# Designing a minibinder for a Eubacterium CAP domain-containing protein

Target sequence: MFYFLSRVRTTECDELFSYTRPDGTSYFTAFKQAGIDDWTRRAENLAEDYDTPAEVVNAWMKSPTHKANIMNGEFEYIGIGCVKVGEHIYWTQEFLTR

Starting binder: MRERELLFEADLRRSRDPRGRRTYRGRVSVRDDGETVTFPVFVREVEGPAGEVVLEIEARIPGFSLENLRLVESLRALVLAQLR

Backbone model:
């Protein structure tokens, strides 16, 4: 079930803003825990403290690594999360192809 | 447990329609007055008058409010980045 993956990862960013999860594992483990274990490619983009989707996408497109994930036409599923924790706003994109 | 507020979430599956146009189908959740509202959406890429990519968005959003407009702009920004 892809639906909750972005919510989990976005919420974790408040504890640790990193592609490494608070428990020390790779963000890949969040895919497995969401019931997604038949992927061939996956990716994740993270950002914090942008107020609008346009601002965050613009920032990602200026970063070669993040842009490559967005521009990759092979990804079939796209998950997006935005969570506010206190005064901080966290954004995630989750990408998946089987 | 820290206070956490889900502002926006989308889970979209990309595909193509019978004419080969790229489509996105899935669910969107938004925060509305202390509640999370979830609804289905369908997005299709179409060619605008000047040959640019334009998004047609079909969503059954409860009510018609400024939040609906913000949703449309959010989807446009997030999906259009796929074309750059």
């Amino acid at each position: 079930m892809f639906y909750f993956l972005s919510r989990v990862r976005t919420t974790e960013c408040d504890e640790l803003f990193s592609y490494t999860r608070p428990d020390g594992t790779s963000y890949f483990t969040a895919f497995k825990q969401a019931g997604i274990d038949d992927w061939t490619r996956r990716a994740e983009n993270l950002a914090e403290d942008y107020d609008t989707p346009a601002e965050v996408v613009n920032a990602w497109m200026k970063s070669p690594t993040h842009k490559a994930n967005i521009m990759n036409g092979e990804f079939e599923y796209i998950g997006i999360g935005c969570v506010k924790v206190g005064e901080h706003i966290y954004w995630t994109q989750e990408f998946l192809t089987r | 447990m820290r206070e956490r507020e889900l502002l926006f979430e989308a889970d979209l599956r990309r595909s193509r329609d019978p004419r080969g146009r790229r489509t996105y189908r899935g669910r969107v959740s938004v925060r509305d007055d202390g509640e999370t509202v979830t609804f289905p959406v369908f997005v299709r890429e179409v060619e605008g008058p000047a040959g640019e990519v334009v998004l047609e968005i079909e969503a059954r959003i409860p009510g018609f409010s400024l939040e609906n407009l913000r949703l449309v702009e959010s989807l446009r920004a997030l999906v259009l980045a796929q074309l750059r």

All structures and effects on binding described here are computed predictions rather than measurements.

## Arg4→Pro + Gln82→Met

The binder's loop residue Arg4 touches target Thr11 and Val85, and its helix residue Gln82 touches target Ile70. Do these swaps favour or disfavour predicted binding?

They favour it, and this variant becomes the baseline. Pro4 keeps the same partners, while Met82 meets target Ile78. A stiffer loop or a more hydrophobic helix face could be responsible.

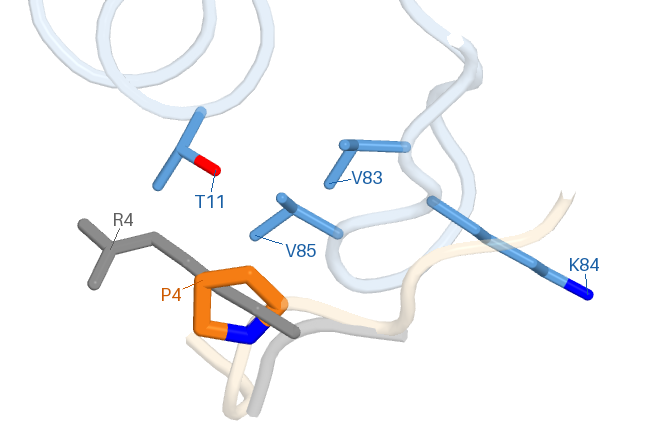
Arg4→Pro near target Thr11 and Val85, with the old side chain gray, the new one orange and target residues blue. Only one of the repeated predictions is pictured each time, with dashes for its possible hydrogen bonds; only those that persist from model to model count as bonds in the text.

## Leu7→Val + Phe8→Met

Both binder strand residues make backbone hydrogen bonds with target Cys82. Leu7 also touches target Lys84, and Phe8 target Ile80. Would I regret ordering this variant?

Probably, as predicted binding worsens. The backbone bonds survive and Val7 adds target Val83, but Met8 misses Ile80, suggesting that the aromatic ring fits better.

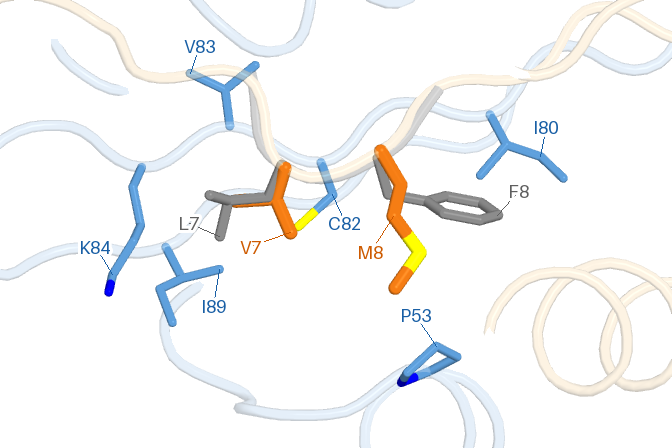
Leu7→Val + Phe8→Met near target Ile80, Cys82, Val83 and Lys84.

## Phe8→Pro + Leu12→Met

Binder Phe8 pairs its backbone with target Cys82, and Leu12 with target Ile78. What do these swaps do to the modelled interaction?

They loosen it greatly, leaving no reliable placement for the binder. Proline lacks an amide hydrogen and probably breaks the strand pairing, though Met12 may contribute.

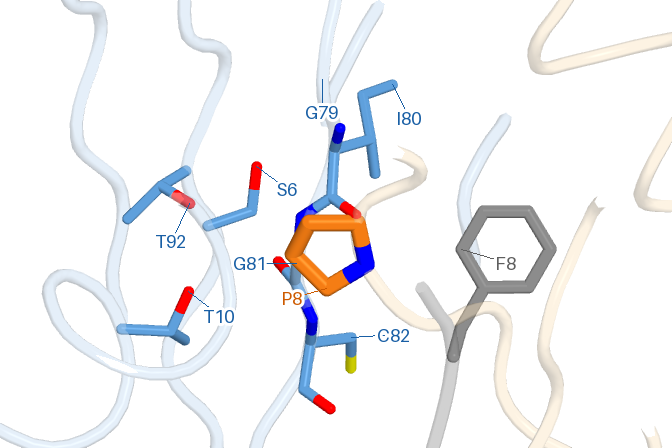
Phe8→Pro, laid onto the earlier pose, near target Ile80, Gly81 and Cys82.

## Arg14→Glu + Glu73→Lys

Binder Arg14 hydrogen-bonds to the backbone of target Asn72, Gly73 and Phe75, while binder Glu73 has no lasting target partner. Is predicted binding preserved, improved or reduced?

Reduced. Glu14 retains backbone pairing with target Glu76 but loses those loop bonds, and Lys73 stays unengaged. The likely cost is that glutamate cannot donate hydrogen bonds to backbone carbonyls.

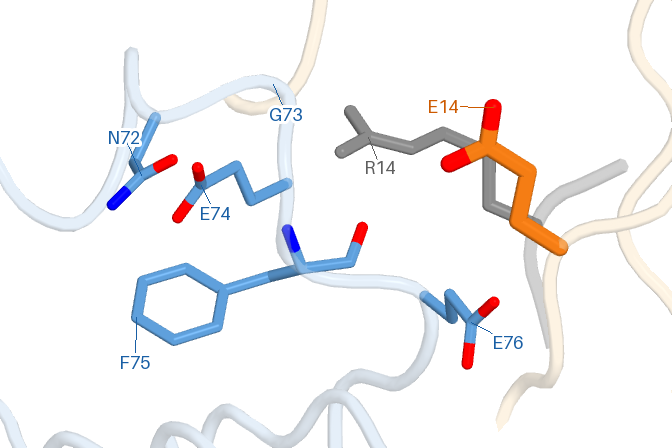
Arg14→Glu beside target Asn72 through Glu76.

## Leu7→Ile + Arg14→Tyr

Binder Leu7 rests against target Cys82 and Lys84, and Arg14 holds the target's Gly73 loop. Would this variant bind more weakly than the baseline, or more strongly?

More weakly, by prediction. Ile7 adds target Val83, but Tyr14 lies against target Glu76 without the loop hydrogen bonds. This again points to arginine, although neither variant changes it alone.

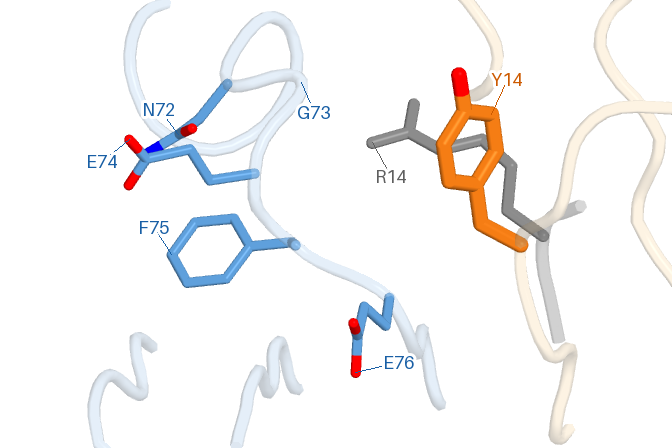
Arg14→Tyr beside target Asn72 through Glu76.

## Leu12→Lys + Ala77→Val

Binder Leu12 sits against target Ile78, and binder Ala77 against target Pro53. Do these swaps favour or disfavour modelled binding?

They strongly disfavour it, and the binder's position becomes uncertain. A charge beside hydrophobic Ile78 or crowding by valine is plausible, but there are no dependable contacts to judge from.

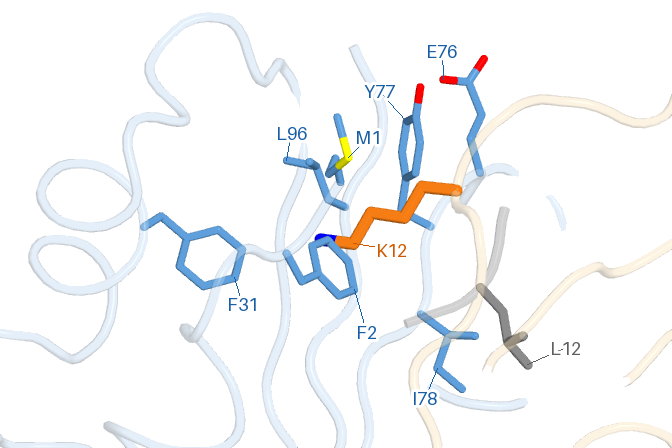
Leu12→Lys, laid onto the earlier pose, near target Tyr77 and Ile78.

## Glu73→Ala + Ala77→Phe

On the binder's helix, Glu73 makes no consistent target contact and Ala77 touches target Pro53. Is this an order I would regret?

Probably, since binding is expected to weaken. Ala73 stays unengaged, Phe77 meets target Ala54 instead, and binder Leu78 shifts from target Ile78 to Pro53. The bulky ring may displace the helix.

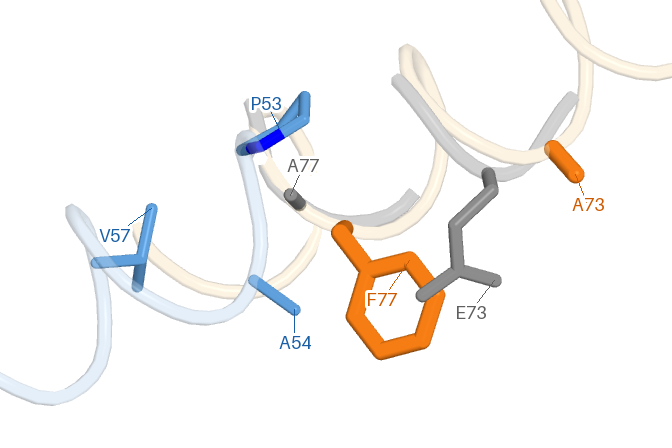
Glu73→Ala + Ala77→Phe, with target Pro53, Ala54 and Val57.

## Pro4→Glu + Phe8→Leu

Binder Pro4 touches target Thr11 and Val85, and Phe8 covers target Ile80. What happens to the predicted interaction?

It loosens sharply. Glu4 gains a hydrogen bond to Thr11 but leaves Val85, and Leu8 loses Ile80. The new polar bond apparently cannot replace the hydrophobic packing.

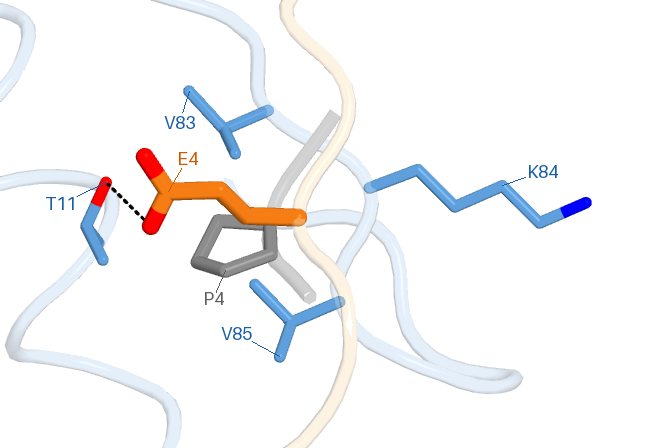
Pro4→Glu near target Thr11 and Val85.

## Leu6→Phe + Leu12→Phe

Binder Leu6 lies against target Arg7, and Leu12 against target Ile78. Is computed binding preserved, improved or reduced?

Reduced. Phe6 adds target Val83 and Phe12 turns to target Ile80, while binder Arg2, Pro4 and Ala77 lose contacts. The larger rings may disturb how the rest of the binder sits.

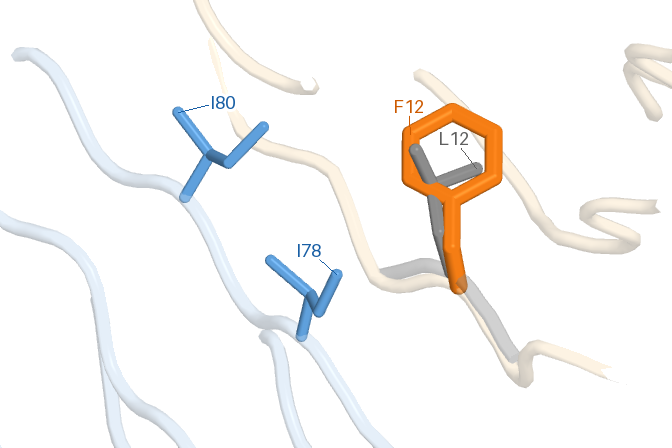
Leu12→Phe near target Ile78 and Ile80.

## Leu7→Asn + Ala10→Ser

Binder Leu7 and Ala10 pair with the backbone of target Cys82 and Ile80, respectively. Should we expect weaker or stronger binding than the baseline?

Far weaker binding is predicted, with no trustworthy bound arrangement. Both swaps add polarity, which may suit this largely hydrophobic target strand poorly.

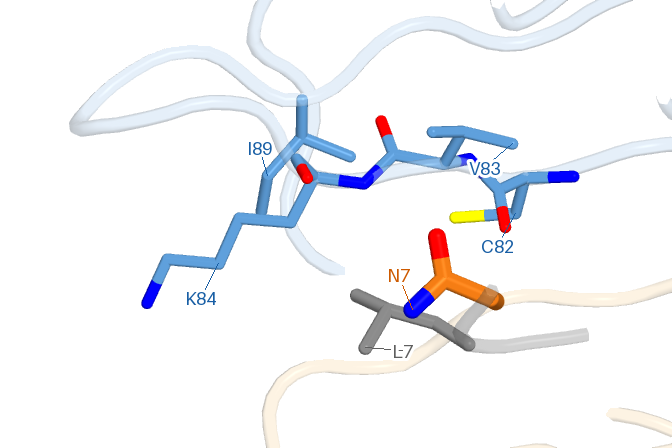
Leu7→Asn, laid onto the earlier pose, near target Cys82 and Lys84.

## Arg2→Pro + Val79→Leu

The binder's loop residue Arg2 touches target Gly86, while its helix residue Val79 has no regular target partner. Do these swaps favour or disfavour predicted binding?

They strongly favour it, and both join the baseline. Pro2 touches target Val85 as well as Gly86. Binder Glu9 gains target Ser6 and a hydrogen bond to the backbone of target Arg7, and binder Arg14 reaches target Ile78. Proline may steady the loop, while Leu79, still outside the interface, may improve the binder's internal packing. Their effects cannot be separated.

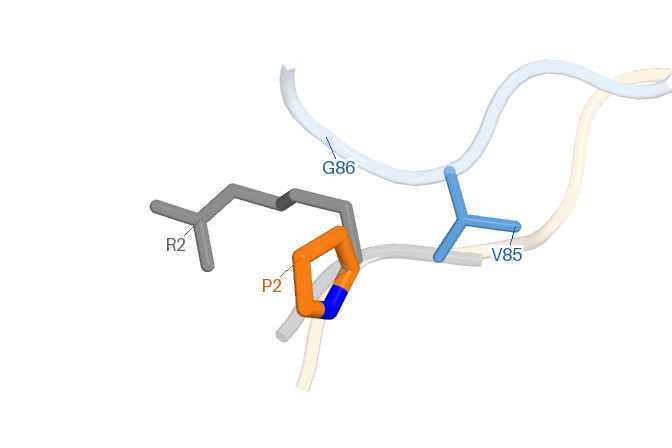
Arg2→Pro near target Val85 and Gly86.

## Pro2→Arg + Asp11→His

Binder Pro2 contacts target Val85 and Gly86, while Asp11 only grazes target Ser6, Ile78 and Gly79. Would I regret ordering this one?

Probably, because predicted binding drops. Yet Arg2 forms a salt bridge with target Asp14, and His11 hydrogen-bonds to target Phe2 and Ser6. Binder Glu9 loses Ser6, but the contacts do not readily explain the result.

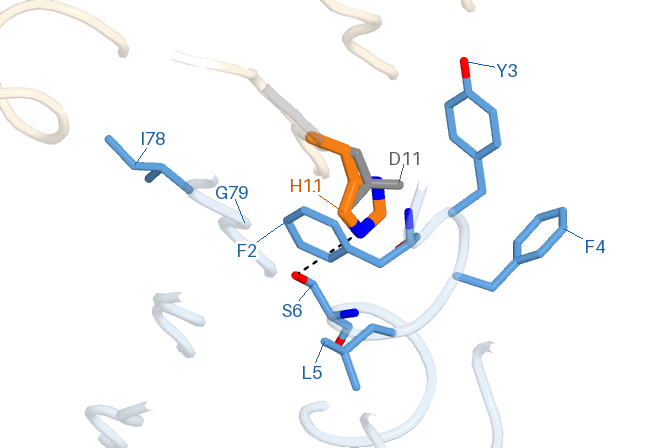
Asp11→His near target Phe2, Tyr3 and Ser6.

## Ser65→Thr + Ser74→Asp

In the baseline, neither the binder's loop Ser65 nor its helix Ser74 consistently touches the target. What do these swaps do to the interaction?

Nothing notable: the modelled interaction holds, and the baseline stays. Neither new residue engages the target, which probably explains the tolerance.

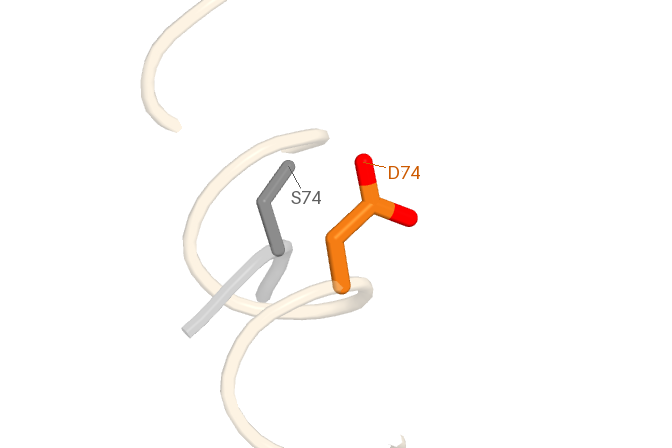
Ser74→Asp, with no target residue near enough to draw.

## Pro2→Arg + Met82→Gln

Binder Pro2 touches target Val85 and Gly86, and Met82 now nestles among target Pro53, Val57 and Ile80. Is predicted binding preserved, improved or reduced?

Greatly reduced. Arg2 keeps only Gly86, and Gln82 leaves the hydrophobic patch for target Ile70. Polar glutamine probably suits that patch poorly, though Arg2 may share the blame.

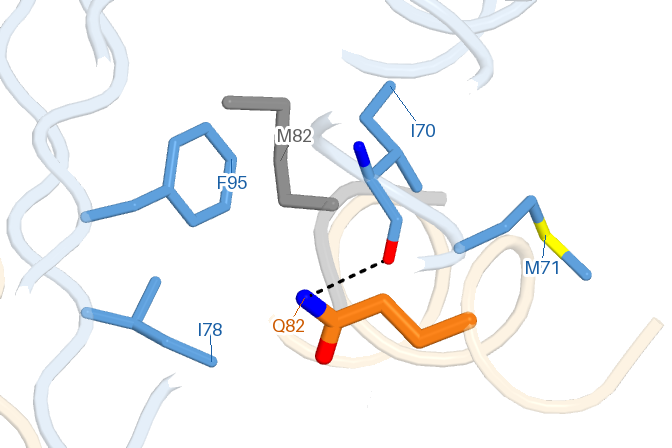
Met82→Gln near target Ile70 and Ile78, with the old binder laid onto the new pose.

## Pro4→Arg + Glu58→Ser

Binder Pro4 rests against target Thr11 and Val85, while binder Glu58, on another strand, lacks a stable target contact. Would this variant bind more weakly or more strongly?

More weakly, the prediction suggests. Arg4 keeps those partners and adds a salt bridge to target Asp14, and Ser58 stays unengaged. However, binder Pro2 loses target Gly86 and binder Arg14 loses target Gly73. Loop rigidity may matter more than the added charge pair.

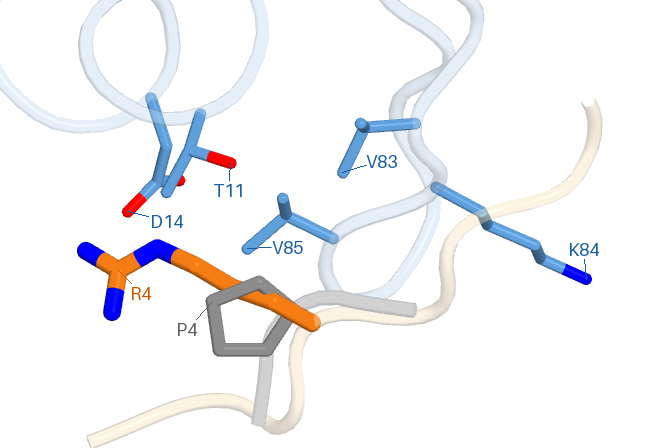
Pro4→Arg near target Thr11, Asp14 and Val85.

## Phe8→Ile + Glu9→Gln

Binder Phe8 touches target Ile80, while Glu9 contacts target Ser6 and forms a salt bridge and hydrogen bond with target Arg7. Do these swaps favour or disfavour computed binding?

They disfavour it. Ile8 trades Ile80 for packing against target Cys82 and Trp91, and Gln9 touches only target Tyr3. Losing the ring, the charge or both could explain this.

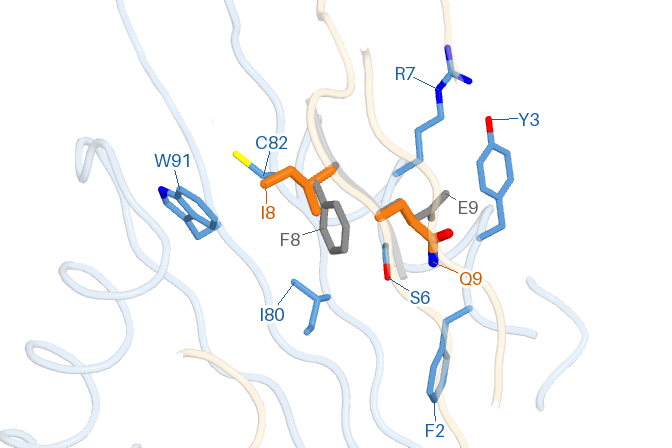
Phe8→Ile + Glu9→Gln near target Tyr3, Arg7, Ile80, Cys82 and Trp91.

## Which design comes out best?

The best carries Arg2→Pro + Arg4→Pro + Val79→Leu + Gln82→Met and is predicted, with a confident interface, to bind far better than the start.

Final binder: MPEPELLFEADLRRSRDPRGRRTYRGRVSVRDDGETVTFPVFVREVEGPAGEVVLEIEARIPGFSLENLRLVESLRALLLAMLR

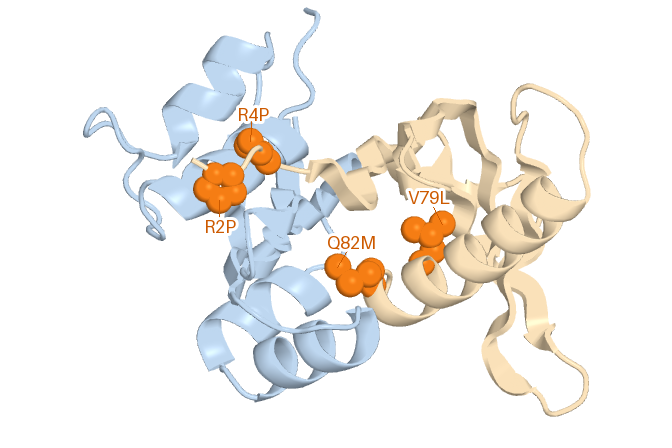
The final complex, with the target pale blue, the binder pale orange and side chains that differ from the start as orange spheres.

## What does this target want from a binder?

The predictions favour a binder strand, residues 5 to 14, whose backbone pairs along target Glu76 to Lys84. Because swaps come in pairs, individual side-chain preferences are inferences. The strand fares best with aromatic Phe8 against target Ile80, acidic Glu9 beside target Arg7, and Arg14 donating hydrogen bonds to the target's Gly73 loop, supported by nonpolar Leu7, Ala10 and Leu12.

Outside the strand, they favour prolines at binder positions 2 and 4 near target Val85, and hydrophobic Met82 against target Pro53, Val57 and Ile80, with possible indirect help from binder Leu79. They disfavour proline within the strand, polar replacements for its nonpolar residues, bulky rings at binder positions 6, 12 and 77, and trading a loop proline for a salt bridge.